# Side-chain edits in a minibinder against ribosomal protein S8

The starting design was an 87-residue minibinder modelled against 30S ribosomal protein S8 from an unclassified Candidatus Micrarchaeota archaeon.

Target sequence: MDTLADTMNSLKVAEAKGKSTVRVKVVSKLVKGVLDLLKENNYLNSVETDTAARHPEIVVELAGRITDCGVIKPRYAVKAASIEDYEHRVLPAQGVGLIILSTPKGLMTNVQAKKDNQGGRLLAYVY

Starting binder: SEEEKVEELKKKAREIVKKYGVKFRKGYSIEKFLEDIEILKRAMFNIKRDGKYMEEQLKRLRDYIRKMGRKKKFSEEAINDILELFQ

Predicted complex (target, then binder):
């Protein structure tokens, strides 16, 4: 079961419908980390964990900035030098959108990974 | 200067929003729209500078602009005016 794929699809569908809020009901450290990166990069307005319910949920406020998003499968291991090749395959143009990678230093965007000369595994895209 | 070209582009983009009475959904704004316009200008500049697969990449960028505009509920006329900013 791919909880990240379900989460990214929920964001995509909610943005297409013009909704302002998405509740993510299956919470993991990976999912929270990806959502936090999207918020830090201004694709989301807020990402808050709601602990008042019997089961924690993540409440996401949408910014209306997501045109498309999803997971990248398989999770290719890529060197820092190869990141741009995948940008061209996945994103609509250079400098438009983001790829999220898992690296030994944690989750990071393609922009930060190139700056740090850091390879990793491809997880998701947004644009 | 490039800064002057960006500001001129943003001025024209503001005029399109005003001309068509564009209403932005909650969580989006004219400022975020202008940031997106600047990003698209840089993308077009990079495609032209690099030259590699230029016609294919320009088509993809224009298709992206159409998709983005439709998802943001811009009229086709407004989208066409936006596309002209990047000719």
């Amino acid at each position: 079961m791919d909880t990240l794929a379900d989460t990214m699809n929920s964001l995509k569908v909610a943005e297409a419908k013009g909704k302002s809020t998405v509740r993510v009901k299956v919470v993991s450290k990976l999912v929270k980390g990806v959502l936090d990166l999207l918020k830090e990069n201004n694709y989301l307005n807020s990402v808050e964990t709601d602990t008042a319910a019997r089961h924690p949920e993540i409440v996401v406020e949408l910014a209306g900035r997501i045109t498309d998003c999803g997971v990248i499968k398989p999770r290719y291991a890529v060197k820092a030098a190869s990141i741009e090749d995948y940008e061209h395959r996945v994103l609509p143009a250079q400098g438009v959108g983001l790829i999220i990678l898992s690296t030994p230093k944690g989750l990071m965007t393609n922009v930060q990974a190139k700056k740090d000369n850091q390879g990793g595994r491809l997880l998701a895209y947004v644009y | 200067s490039e800064e002057e070209k960006v500001e001129e582009l943003k001025k024209k983009a503001r005029e399109i929003v005003k001309k068509y009475g564009v209403k932005f959904r909650k969580g989006y704004s004219i400022e975020k729209f202008l940031e997106d316009i600047e990003i698209l200008k840089r993308a077009m500049f990079n495609i032209k500078r690099d030259g590699k697969y230029m016609e294919e990449q320009l088509k993809r960028l224009r298709d992206y602009i159409r998709k983005m505009g439709r998802k943001k509920k811009f009229s086709e006329e407004a989208i066409n005016d936006i596309l002209e900013l990047f000719q």

Binder loop residue R25 formed a salt bridge with target E15 and hydrogen bonds to the E15 and K19 backbone. Binder Y28 and helix 2 residue K32 lay against target R65, which paired with binder E35 and D36. In helix 3, R60 hydrogen-bonded to the target backbone at H88 and L91, and K72 did so at G64, while Y64, K67 and K71 gathered around target T67.

All structures and binding outcomes were computed from modelled interfaces, not measured. Each variant was compared with the best design so far, the current lead.

## D36Y

Introducing D36Y lowered predicted binding. The aspartate had formed a salt bridge with target R65, and the variant had no reliable pose. Losing the negative charge beside that arginine was a likely cause.

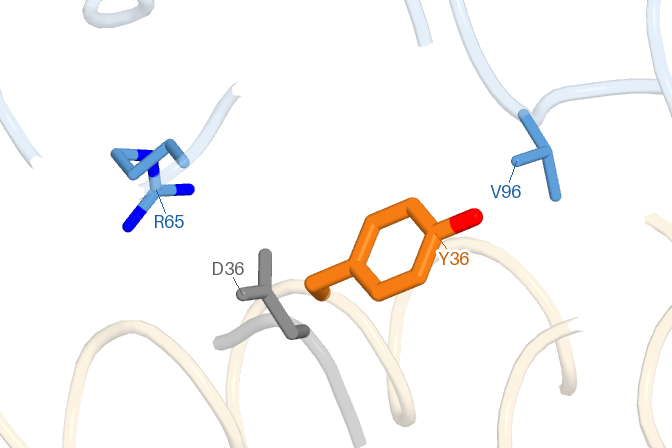
D36Y overlaid on the earlier pose near target R65 and V96, with the old side chain gray, the new one orange and target residues blue. The close-ups each come from a single predicted structure, whose polar contacts are dashed; a bond that most other predictions lack is treated as absent in the text.

## A43S

The A43S variant was a worse predicted binder than the current lead. This helix 2 alanine had grazed target A93, Q94 and V96, and the serine variant could not be placed confidently. A hydroxyl may have been poorly accommodated beside this partly nonpolar loop.

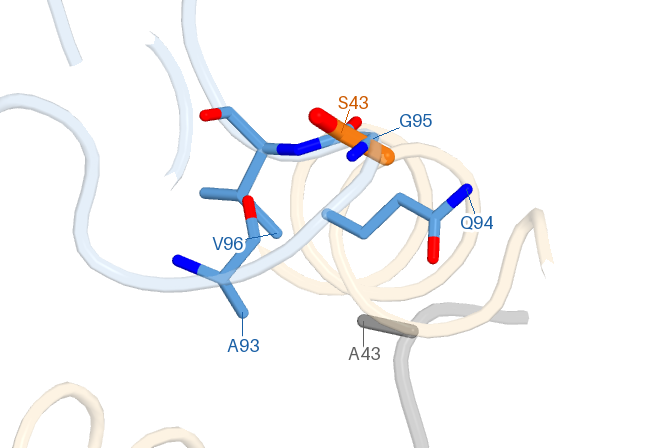
A43S overlaid on the earlier pose beside target A93, Q94, G95 and V96.

## K71L

With K71L, predicted binding improved, and the variant became the current lead. Lysine had rested on target T67, whereas leucine also reached A16. The methyl groups of those residues probably favored a nonpolar neighbor.

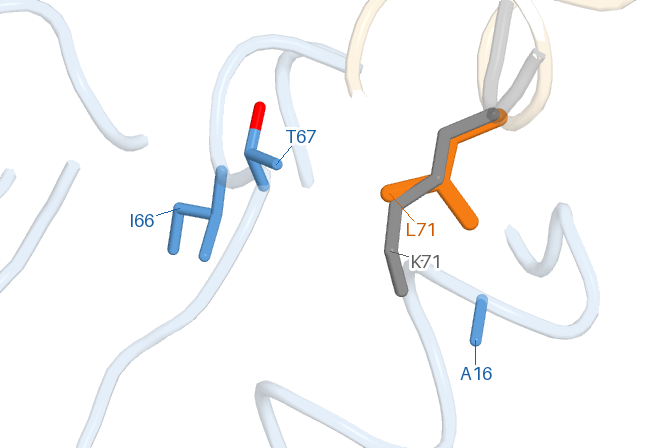
K71L beside target A16, I66 and T67.

## L71M

The binder bearing L71M was predicted to bind about as well as the current lead, so leucine was retained. Methionine kept target A16 and T67 and added E15. Elsewhere, gains included a salt bridge from binder K26 to target E61, while binder K32 left target R65. The added contacts brought no clear advantage.

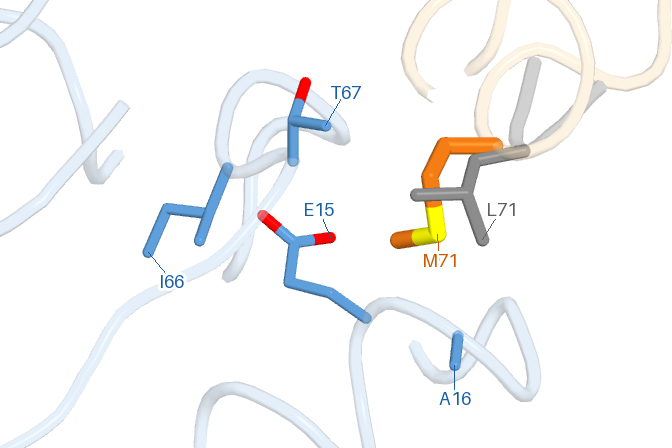
L71M beside target E15, A16, I66 and T67.

## L40Y

When L40Y was made, predicted affinity fell sharply. The helix 2 leucine had only brushed target V96, and no dependable pose emerged with tyrosine. The larger ring may have crowded the interface or disturbed the binder's own packing.

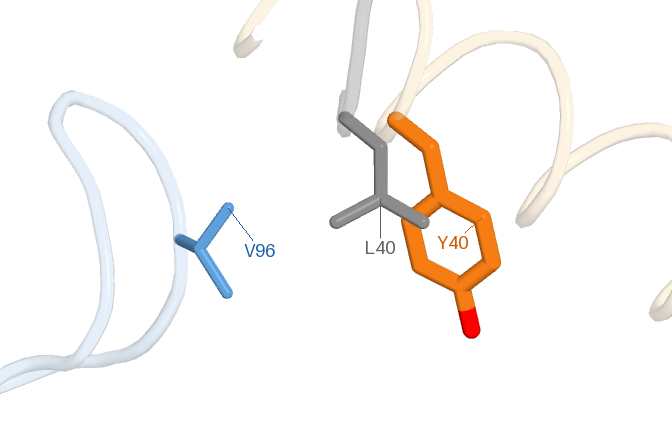
L40Y near target V96.

## L71F

Introducing L71F greatly reduced predicted binding. Leucine's packing on target A16 and T67 gave way to an uncertain pose. Since methionine had been tolerated, the rigid ring was a more plausible problem than length alone.

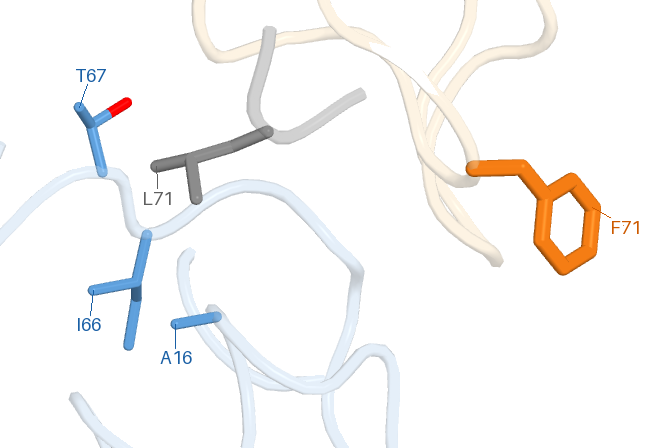
L71F overlaid on the earlier pose beside target A16, I66 and T67.

## A43I

The A43I variant was a far worse predicted binder. Alanine had lightly touched target A93, Q94 and V96, and with isoleucine no credible binding arrangement was found. Both a polar and a nonpolar enlargement had now lost ground, suggesting little spare room.

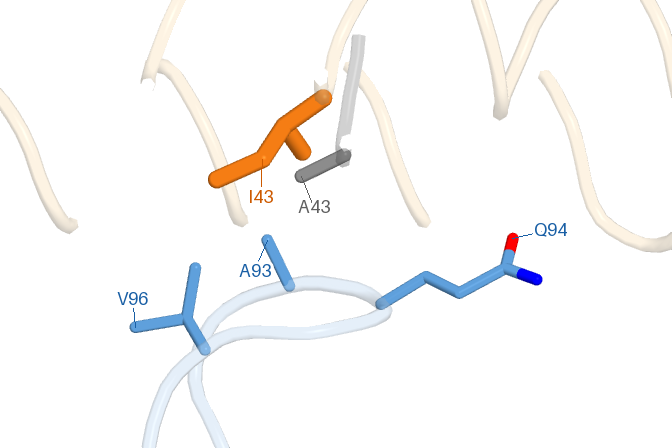
A43I near target A93, Q94 and V96.

## Y64H

For Y64H, the predicted outcome was an improvement, and the edit was carried forward. Histidine kept tyrosine's contacts with target T67, P92 and Y127 but released V96, against which binder L40 now packed. The smaller ring may have let helix 2 settle closer.

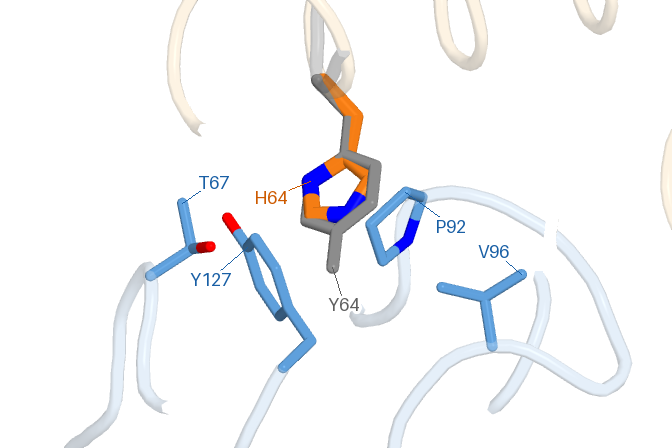
Y64H among target T67, P92, V96 and Y127.

## G27F, D36Q and K72S

The binder bearing G27F, D36Q and K72S was predicted to bind far less well than the current lead. In the binder loop, phenylalanine packed on target A63 and G64, where glycine had hardly made contact. However, Q36 lost the salt bridge to target R65, S72 lost the hydrogen bond to target G64, and binder R25 lost its salt bridge to target E15. These polar losses probably outweighed the new packing, though no edit was isolated.

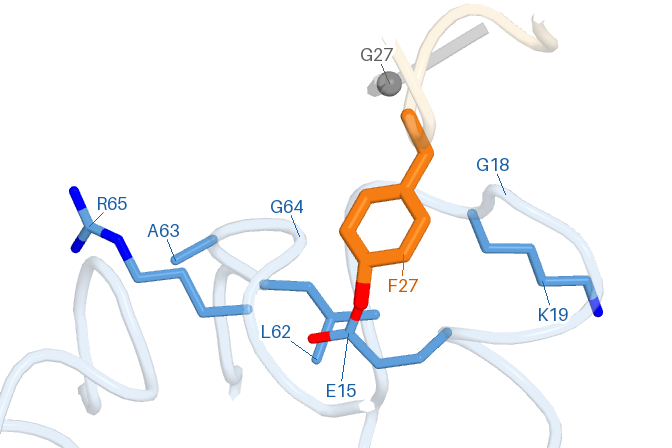
G27F near target E15, G18, K19 and L62 to R65, with the old binder overlaid on the new pose.

## R60K, M68Y and L71I

When R60K, M68Y and L71I were combined, predicted affinity slipped. K60 preserved the hydrogen bonds to the target H88 and L91 backbone and added packing on P92. Y68, like methionine, scarcely reached target T67, and I71 kept leucine's partners. Binder H64 replaced L40 against target V96, but the contacts did not clearly explain the decline.

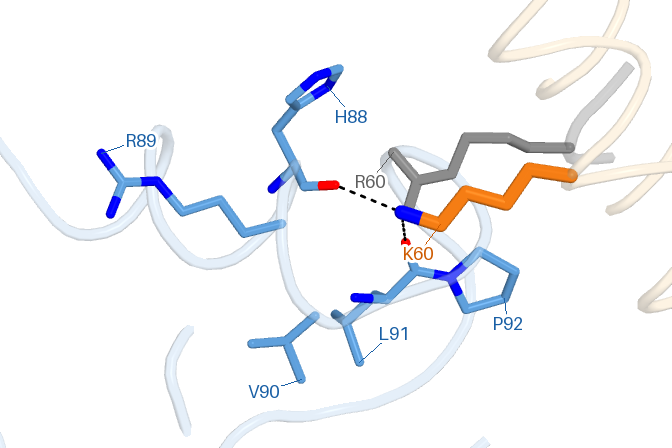
R60K beside target H88 to P92.

## L71Y

Introducing L71Y lowered predicted binding. Tyrosine retained target A16 and T67 and reached E15, but binder L40 lost its packing on target V96. As with phenylalanine, a ring here may have interfered with the binder's seating, although the penalty was smaller.

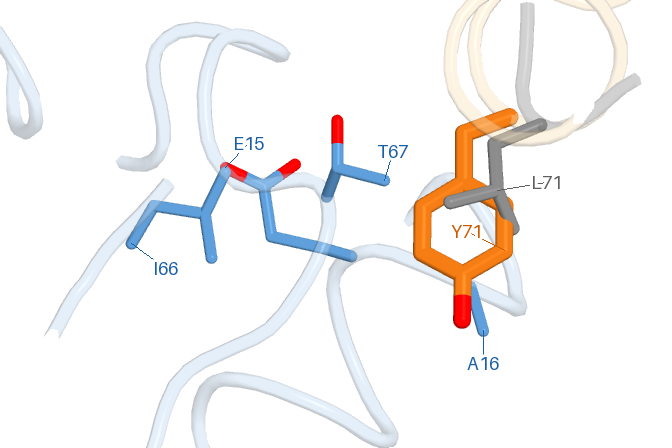
L71Y beside target E15, A16, I66 and T67.

## E35Q, D36T and I39H

The variant with E35Q, D36T and I39H was a much worse predicted binder and had no reliable pose. It removed both acids that had paired with target R65 and put a polar ring where isoleucine had skimmed target G95 and V96. Charge loss was a plausible cause, but the contributions could not be separated.

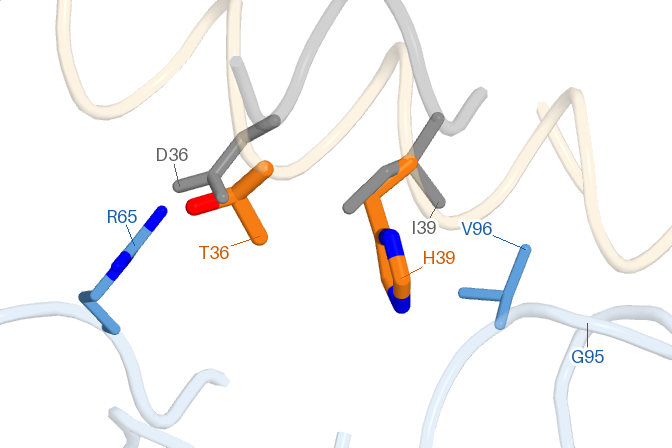
I39H and D36T overlaid on the earlier pose near target R65, G95 and V96.

## Q57R

With Q57R, predicted binding improved, giving a new lead. The helix 3 glutamine had made only glancing contact with target H88, whereas arginine packed against it. Its longer reach and flat guanidinium group probably suited the histidine ring.

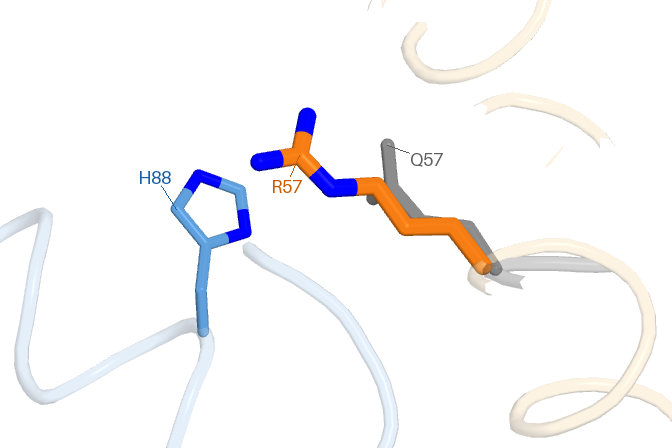
Q57R beside target H88.

## R57F

The binder bearing R57F was predicted to bind far more weakly than the current lead. Arginine's packing on target H88 was replaced by an uncertain pose. A flat group alone seemed insufficient, and flexibility or polarity may have mattered.

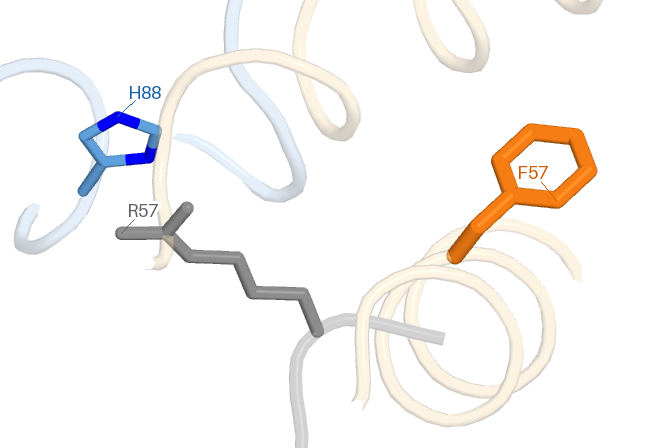
R57F overlaid on the earlier pose beside target H88.

## I30V, K32N and G69L

When I30V, K32N and G69L were made, predicted affinity climbed, and all were kept. Positions 30 and 69 had no consistent target contact before or after, and N32 largely withdrew from target R65. Binder R25 lost its hydrogen bond to the target E15 backbone, and binder I39 lost packing on target V96, so the contacts did not explain the gain. Removing a positive charge near R65 or replacing glycine within helix 3 may have helped, but neither was tested alone.

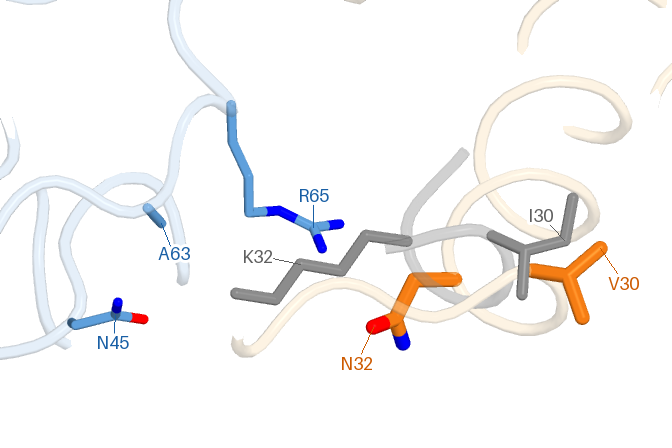
K32N and I30V near target N45, A63 and R65.

## I47F

Introducing I47F greatly lowered predicted binding. The helix 2 isoleucine had just grazed target A93, and phenylalanine packed against it. The closer contact did not explain the loss, though the ring may have strained neighboring packing.

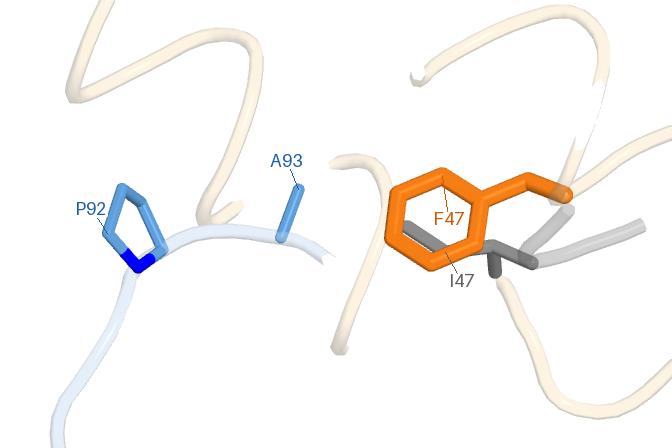
I47F beside target P92 and A93.

## The final design

The best design carried I30V, K32N, Q57R, Y64H, G69L and K71L. Its modelled interface was confident, and its predicted binding was far better than the starting design's.

Final binder: SEEEKVEELKKKAREIVKKYGVKFRKGYSVENFLEDIEILKRAMFNIKRDGKYMEERLKRLRDHIRKMLRLKKFSEEAINDILELFQ

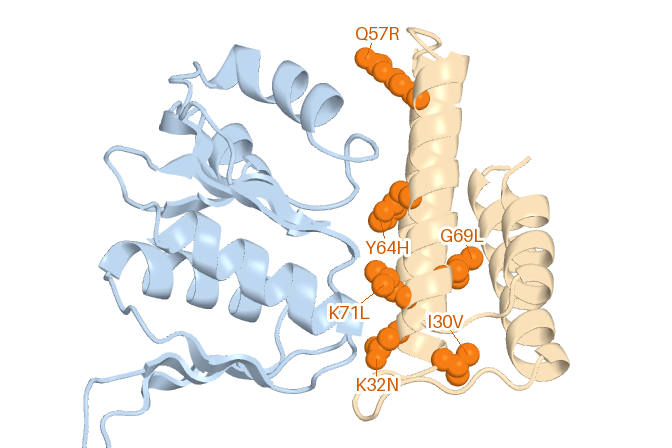
The whole final complex, with the target pale blue, the binder pale orange and side chains that differ from the start as orange spheres.

## What the predictions favored

The predictions favored keeping an acid at binder position 36 opposite target R65, with binder Y28 alongside. Long basic side chains supplied the other polar anchors: binder R25 at target E15 and K19, R60 at the target L91 backbone, and K72 at the target G64 backbone.

Packing was best served by leucine or methionine at binder position 71 against target A16 and T67, histidine at 64 against target T67, P92 and Y127, and arginine at 57 against target H88. Near target A93 to V96, the models preferred the original binder L40, A43 and I47. The changes to avoid were aromatic replacements at binder positions 40, 47, 57 and 71, enlargement of A43, and loss of the charge on D36.